# Fitting a helical minibinder to an SRPBCC family protein

A tryptophan near the C-terminus was the landmark of this site on an SRPBCC family protein from Actinomycetes. Nearby lay a stretch rich in leucine and edged with basic side chains, and a 73-residue minibinder was modelled across both. All structures and binding changes described here were computed, not measured.

Target sequence: MRRVEDIHSRRFASNPAAVGGQLETLSQPDDDFWVTDLVPPMVLDNGLQPGSVGGHGAVRYSVIEHEPGRSVVFRFDQRTGLRGTHRFVIEQDGDDIIVRHELEAELSGAMRLLWKPLVLPIHSGVIEDIFDHLERSAGHEPNRQHPTRAPMRWIARRMAALETRG

Starting binder: MDKREEKALLGAVDNLPKEIFEIAKEVSNDELLKELKEAVEFLIRSGFDEEIAKKFAKRFYEKFKEAKKKINQ

Here is the predicted structure of the unmutated complex.
């Protein structure tokens, strides 16, 4: 079994209550956290309550832990080809906020072949888009060091549009 | 779907020699072909042209066979 990790973090000066409030909008009609056009919106059948089920597009998962304003942990549905978790965590460090997204999973089936060339670049772009939005909300202009390459963004947008319609 | 999408996808395969080598150490030809069939189906459902999805699988398999030869030397 191939085990993978993907960890993103972003540090910026902000109020933890503001960023935590944005986290609490995740999956709602007024979602002010999951701001990206690279994948469909996150949809969950019971908000961020543990046991809530959903995902974004073809990627399915459920909520297993939720600390309001601080963190949410999802367990992948292994039929997605991922067995493991992903989470958002908000930490305070003095006047700064650190937001993190951590993915840790074993790959199975076709995902073993598709992860590195397709899925990982799109996932990285999604997380960085989300963090850019949070940083802009706090009044900063983000300076992303490794922007998602244009062909991968184009492919992701096309896939997301098809998944949203169907 | 156009030549830019094909170039991006096939280029991504060309940039995976280490990953393909590690897969070649762990899986058989038959297991890989089964997984490649699933990958083609995924790509088609995701909106890729069937011809491009099959080219992805063909190129991946060719690189895998090259890696198998190196392992068996």
């Amino acid at each position: 079994m191939r085990r993978v990790e993907d960890i993103h973090s972003r540090r910026f000066a902000s109020n933890p209550a503001a960023v935590g409030g944005q986290l609490e909008t995740l999956s709602q009609p007024d979602d002010d956290f999951w701001v990206t056009d690279l994948v469909p919106p996150m949809v969950l059948d019971n908000g961020l309550q543990p046991g809530s089920v959903g995902g974004h597009g073809a990627v399915r998962y459920s909520v297993i832990e939720h600390e309001p304003g601080r963190s949410v942990v999802f367990r992948f549905d292994q039929r997605t080809g991922l067995r493991g978790t992903h989470r958002f965590v908000i930490e305070q460090d003095g006047d700064d906020i650190i937001v993190r997204h951590e993915l840790e999973a074993e790959l199975s089936g076709a995902m073993r072949l598709l992860w590195k060339p397709l899925v990982l670049p799109i996932h990285s772009g999604v997380i960085e888009d989300i963090f850019d939005h949070l940083e802009r909300s706090a009044g900063h202009e983000p300076n992303r060091q490794h922007p998602t390459r244009a062909p991968m963004r184009w492919i992701a947008r096309r896939m997301a549009a098809l998944e949203t319609r169907g | 779907m156009d030549k830019r999408e094909e170039k991006a996808l096939l280029g991504a395969v060309d940039n995976l020699p280490k990953e393909i080598f590690e897969i070649a150490k762990e899986v058989s030809n038959d297991e890989l072909l089964k997984e490649l069939k699933e990958a083609v189906e995924f790509l088609i459902r995701s909106g890729f042209d069937e011809e491009i999805a099959k080219k992805f699988a063909k190129r991946f398999y060719e690189k895998f066979k090259e890696a198998k030869k190196k392992i068996n030397q």

In the starting model, binder helix 1 lay against target W154, I155 and P117, while helices 3 and 4 covered target L113 and L114. Binder E5, E19 and E35 formed salt bridges with target R158, K116 and R112, respectively. Each mutant was compared with the parent sequence, meaning the best design up to that point.

## The tryptophan helix and the leucine patch

Swapped into the parent sequence, D2L/E5Q/L32M/E38Q sharply impaired predicted binding. Binder D2 and E5 had rested on target W154, L32 had met target L113, and E38 had hydrogen-bonded to the backbone of target A110. The mutant could not be placed reliably. Losing the charge facing target R158 may have contributed.

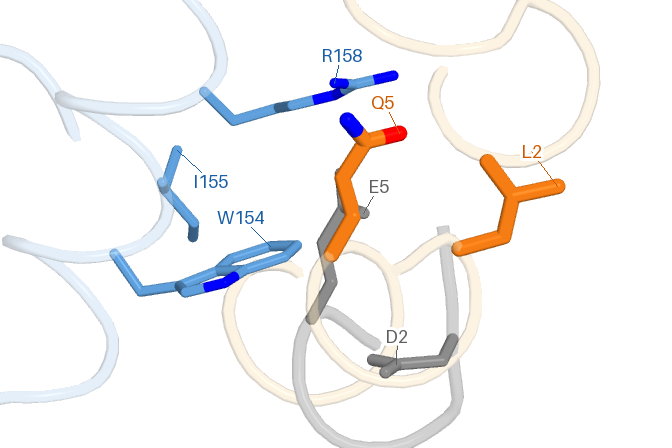
E5Q and D2L are shown with old side chains in gray, new ones in orange, and target W154, I155 and R158 in blue. Dashes in these pictures mark polar contacts in a single prediction; only those that persist from model to model count as bonds in the text.

The next change was L32A/L36K, and the predicted hold on the target was far looser. Both helix 3 leucines had packed against target L113, and no dependable pose emerged without them. Shortening one and charging the other probably spoiled that nonpolar contact.

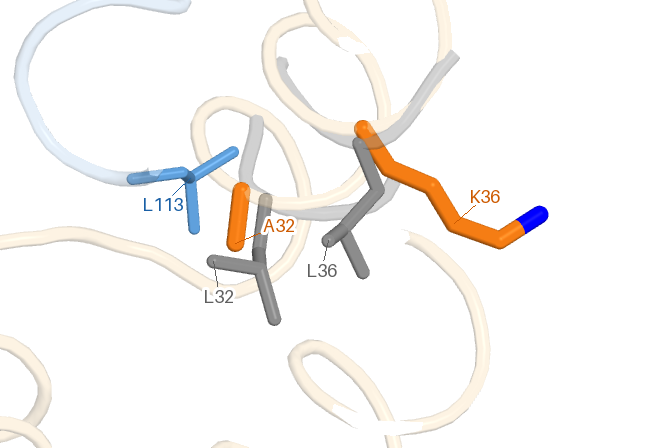
L36K and L32A are shown beside target L113.

Swapping in M1E/E19Y/E38L/F48V left a much weaker predicted binder. M1 had no steady contact, but the other mutations removed the charge facing target K116, the hydrogen-bond acceptor for A110 and the ring against I155. With the pose uncertain, no single loss could be blamed.

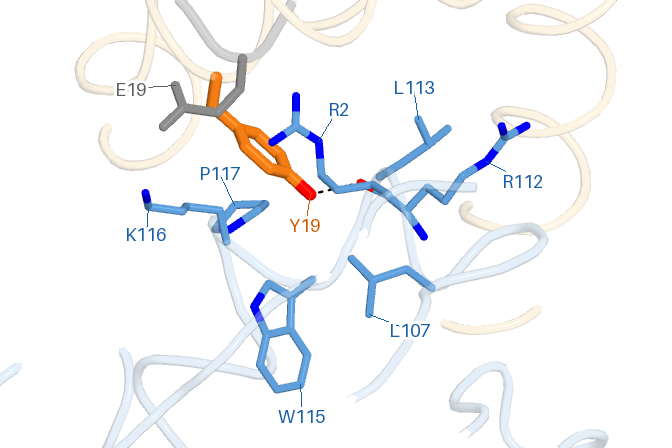
E19Y is shown among target residues including R112, W115 and K116.

A8F/A12V/I23V/V27L was expected to strengthen the complex greatly. On helix 1, A8 had only grazed target P151 and I155, whereas F8 packed against both and reached L118. V12 stayed on target P117, and V23 and L27 remained marginal near target R112. Elsewhere, binder I20 gained target L113 and P117 and F42 gained target A58, although L32 and E35 lost their packing with L113. The phenyl ring plausibly filled a hydrophobic gap, but it was not tested alone. This mutant became the parent sequence.

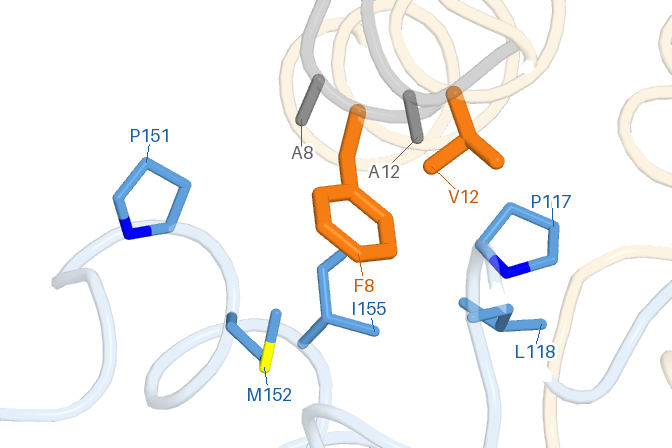
A8F and A12V are shown with target P117, L118, P151, M152 and I155.

## Helix 3 and its neighbours

Introduced into the new parent, E19K/L36Y/E38A/G47N severely impaired modelled binding. No trustworthy pose was found. A lysine replaced the acidic partner of target K116, inviting repulsion, and an alanine side chain could not accept the hydrogen bond from target A110. Binder L36 and G47 had made only light contact.

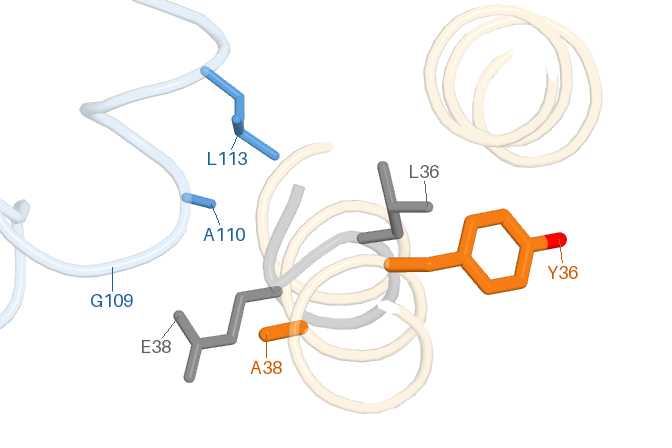
E38A and L36Y are laid onto the parent's pose near target G109, A110 and L113.

With R4M/E38L/A39G/F56Y, the computed hold was much looser. Binder R4 had leaned on target W154, E38 had bonded to target A110, and A39 and F56 had covered target L114. The mutant's placement was unresolved, though glycine could have destabilized helix 3, and the tyrosine hydroxyl may have suited the leucine patch poorly.

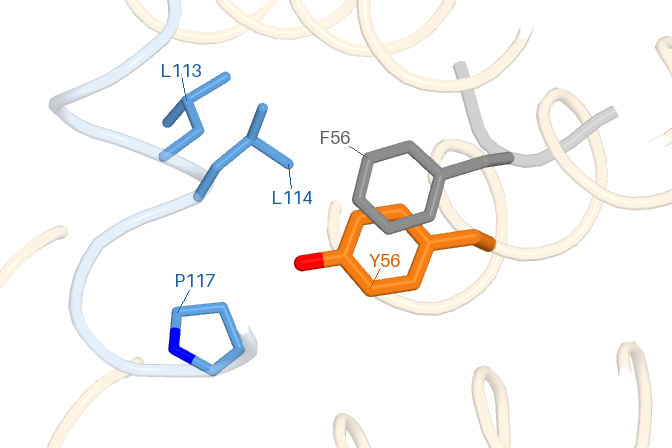
F56Y is shown with target L113, L114 and P117.

Putting in E38H/L43M gave a far weaker binder in the prediction. H38 lost the hydrogen bond to target A110, while M43 only brushed target L114 and L118. Binder E35 picked up a bond to the A110 backbone, but F42 lost target V119. Apparently the substitute bond did not make up for the other changes.

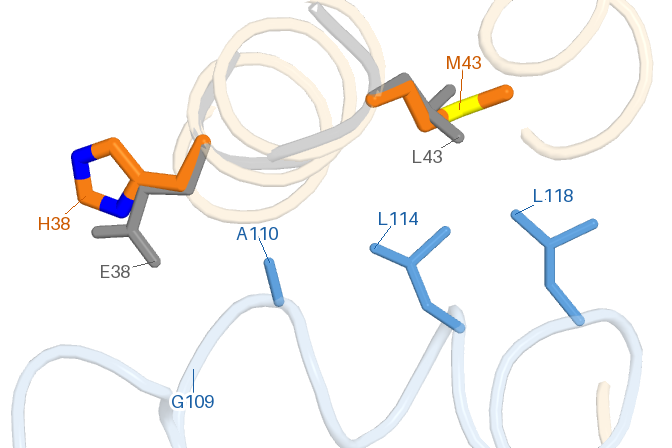
E38H and L43M are shown with target G109, A110, L114 and L118.

E19Y/L27K/A39G/F48E was predicted to weaken the complex greatly. The mutant had no convincing pose. It lacked the acid for target K116 and the methyl group on target L114, and it put a charge where binder F48 had covered target I155. Any of these could have been costly.

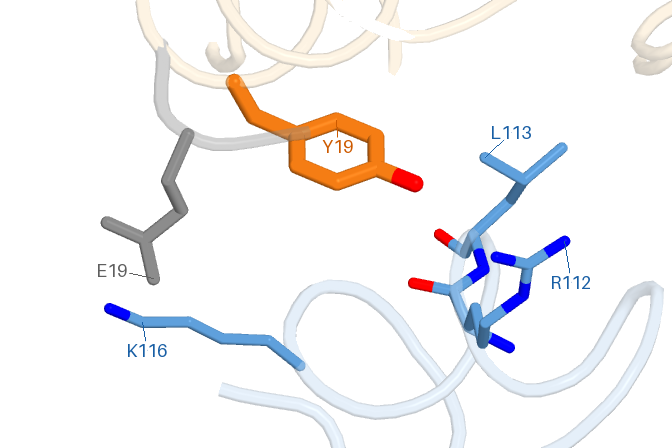
E19Y is laid onto the parent's pose beside target R112, L113 and K116.

## Helix 2 and the surface around target P117

Swapped into the parent sequence, R4Y/I20M strongly impaired predicted binding. Y4 kept the contact with target W154, but M20 only skimmed target L113, where isoleucine had packed against both L113 and P117. The binder shifted, gaining a salt bridge from E26 to target R112 while losing the E38 hydrogen bond and the packing of A39 on target L114. Those helix 3 losses may have outweighed the gain.

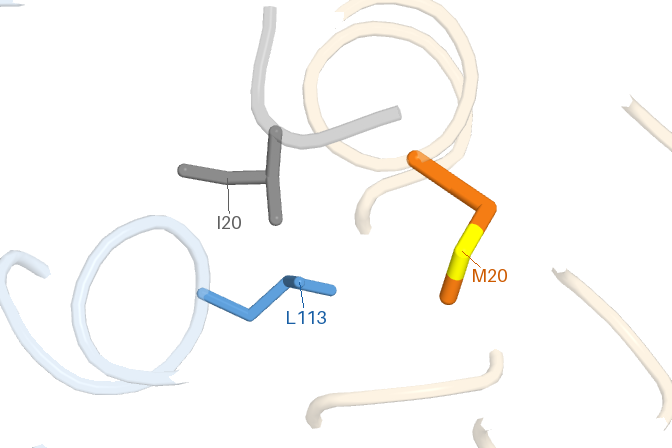
I20M is shown beside target L113, with the old binder laid onto the new pose.

For R4E/I20T, the predicted hold was tighter. E4 gave up target W154 and only grazed P151, while T20 kept target P117 but released L113. Meanwhile, binder P17 settled against target P117 and V23 against target R112. Threonine, β-branched like isoleucine but smaller, may have let its neighbours sit closer, though its effect was not separated from that of R4E. Both mutations entered the parent sequence.

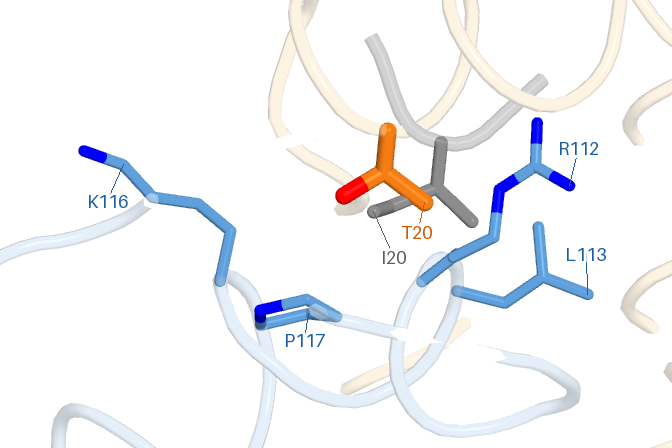
I20T is shown with target R112, L113, K116 and P117.

Swapping V23K/D49E into that parent left a much weaker predicted binder. V23 had packed against target R2 and R112, whereas loop residue D49 had scarcely reached target R158. No reliable pose remained, and a lysine facing arginines was a plausible cause.

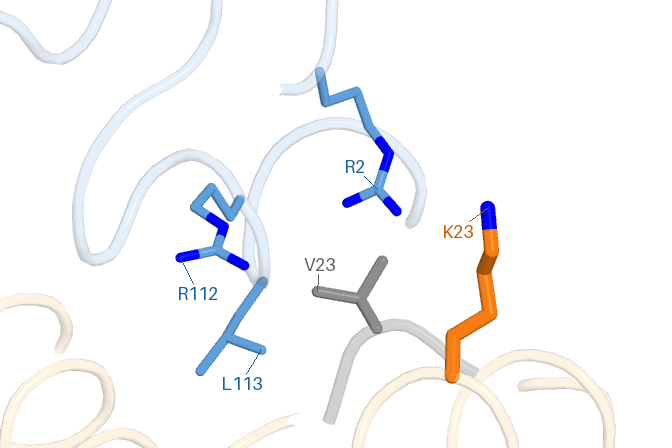
V23K is laid onto the parent's pose near target R2, R112 and L113.

A24L/E35D was expected to weaken the complex substantially. L24 made fuller contact with target L113, and D35 kept both target G109 and the R112 salt bridge while adding L113. These local contacts did not explain the result. Packing losses elsewhere, from binder P17, V23 and F42, suggested a poorer overall fit.

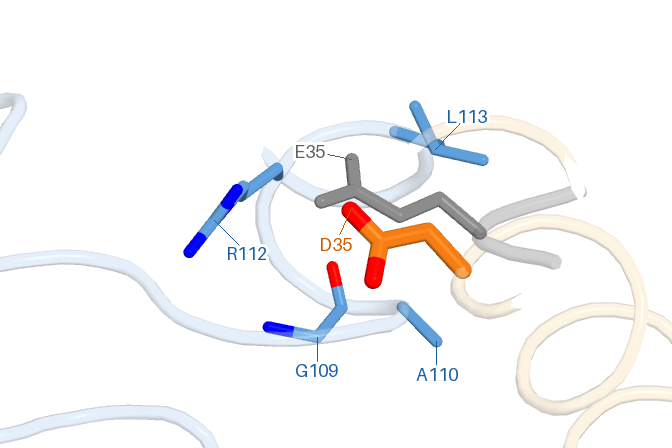
E35D is shown with target G109, A110, R112 and L113.

## The hydrophobic centre and its rim

Placed in the parent sequence, F8L/E38Q greatly impaired computed binding. L8 retained target P151 and I155 and added W154, but lost L118 and M152. Q38 preserved the hydrogen bond to target A110, while binder F42 lost target A58 and V119. Leucine's shorter reach was one possible cause, and the missing charge at position 38 was another.

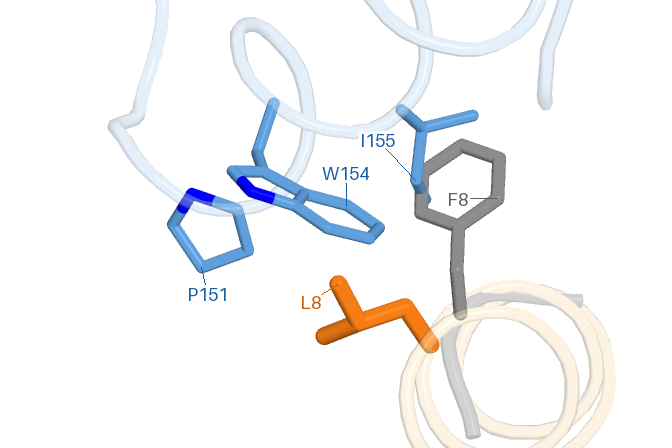
F8L is shown with target P151, W154 and I155, with the old binder laid onto the new pose.

The change F8M/E35R made the modelled hold far looser. M8 kept none of the ring's steady contacts, and R35 set a positive charge beside target R112 in place of a salt bridge. The pose moved, taking binder V12 and P17 off target P117. Repulsion and lost packing probably both played a part.

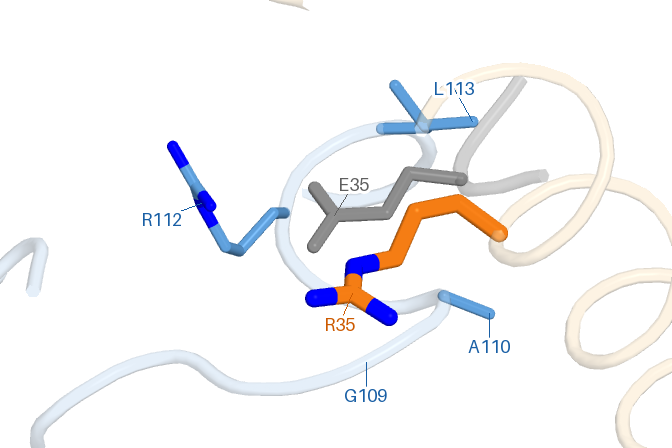
E35R is shown with target G109, A110, R112 and L113.

Bringing in E19D/A39L left a far weaker binder by prediction. The complex could not be modelled with confidence. Aspartate may have been too short to pair well with target K116, and leucine may have crowded target L114 where alanine had fitted.

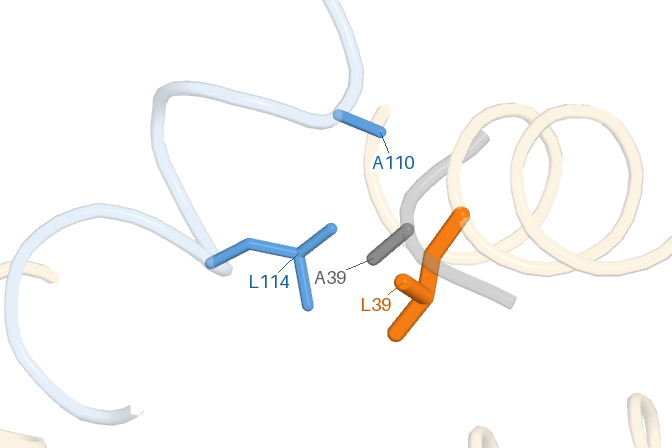
A39L is shown beside target A110 and L114.

E4A/S46P/G47Q/F60E was predicted to weaken the complex severely. Binder E4, S46 and G47 had been peripheral, but F60 on helix 4 had covered target L113. No clear pose emerged, and the likely liabilities were a charge against that leucine and a proline at the end of helix 3.

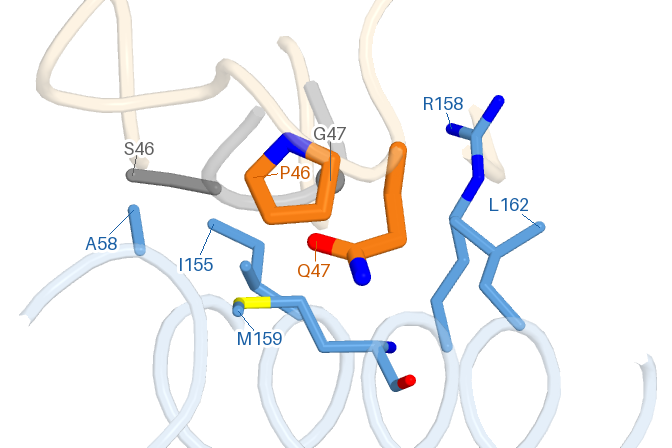
G47Q and S46P are laid onto the parent's pose near target A58, I155, R158, M159 and L162.

Swapped into the parent sequence, F8M/A39W/R45S/F60W heavily impaired predicted binding. R45 had hardly touched the target, but F8 had spanned target L118 and I155, and A39 and F60 had met target L114 and L113, respectively. The pose was indeterminate, so crowding by the tryptophans and loss of the F8 ring remained only possible explanations.

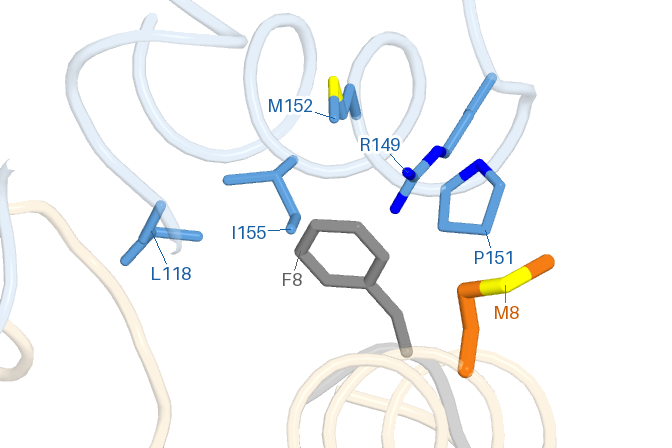
F8M is laid onto the parent's pose among target L118, R149, P151, M152 and I155.

## The interface as a whole

The best design was the R4E/I20T mutant, carrying R4E/A8F/A12V/I20T/I23V/V27L relative to the start. It was predicted to bind far better than the starting binder, with a confidently modelled interface.

Final binder: MDKEEEKFLLGVVDNLPKETFEVAKELSNDELLKELKEAVEFLIRSGFDEEIAKKFAKRFYEKFKEAKKKINQ

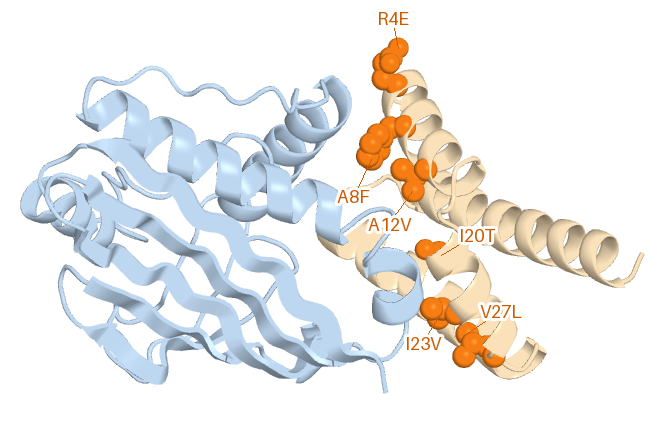
The final complex is shown with the target in pale blue, the binder in pale orange, and side chains that differ from the start as orange spheres.

The predictions favored a closely fitted hydrophobic centre, although mutations always came in groups and each positional preference was an inference. Phenylalanine at binder position 8 linked target L118 with P151, M152 and I155, and F48 also covered I155. Binder V12, L16, P17 and a compact T20 surrounded target P117. Binder L36 and F60 covered target L113, while a small A39 and aromatic F42 and F56 enclosed target L114.

At the rim, the predictions favored glutamates at binder positions 5, 19 and 35, opposite target R158, K116 and R112, and at 38 for the target's A110 backbone. The things to avoid were positive charges facing the target's basic residues, charges on its hydrophobic patches, shortened or neutralized rim glutamates, leucine or methionine at position 8, and either glycine or a bulky side chain at 39.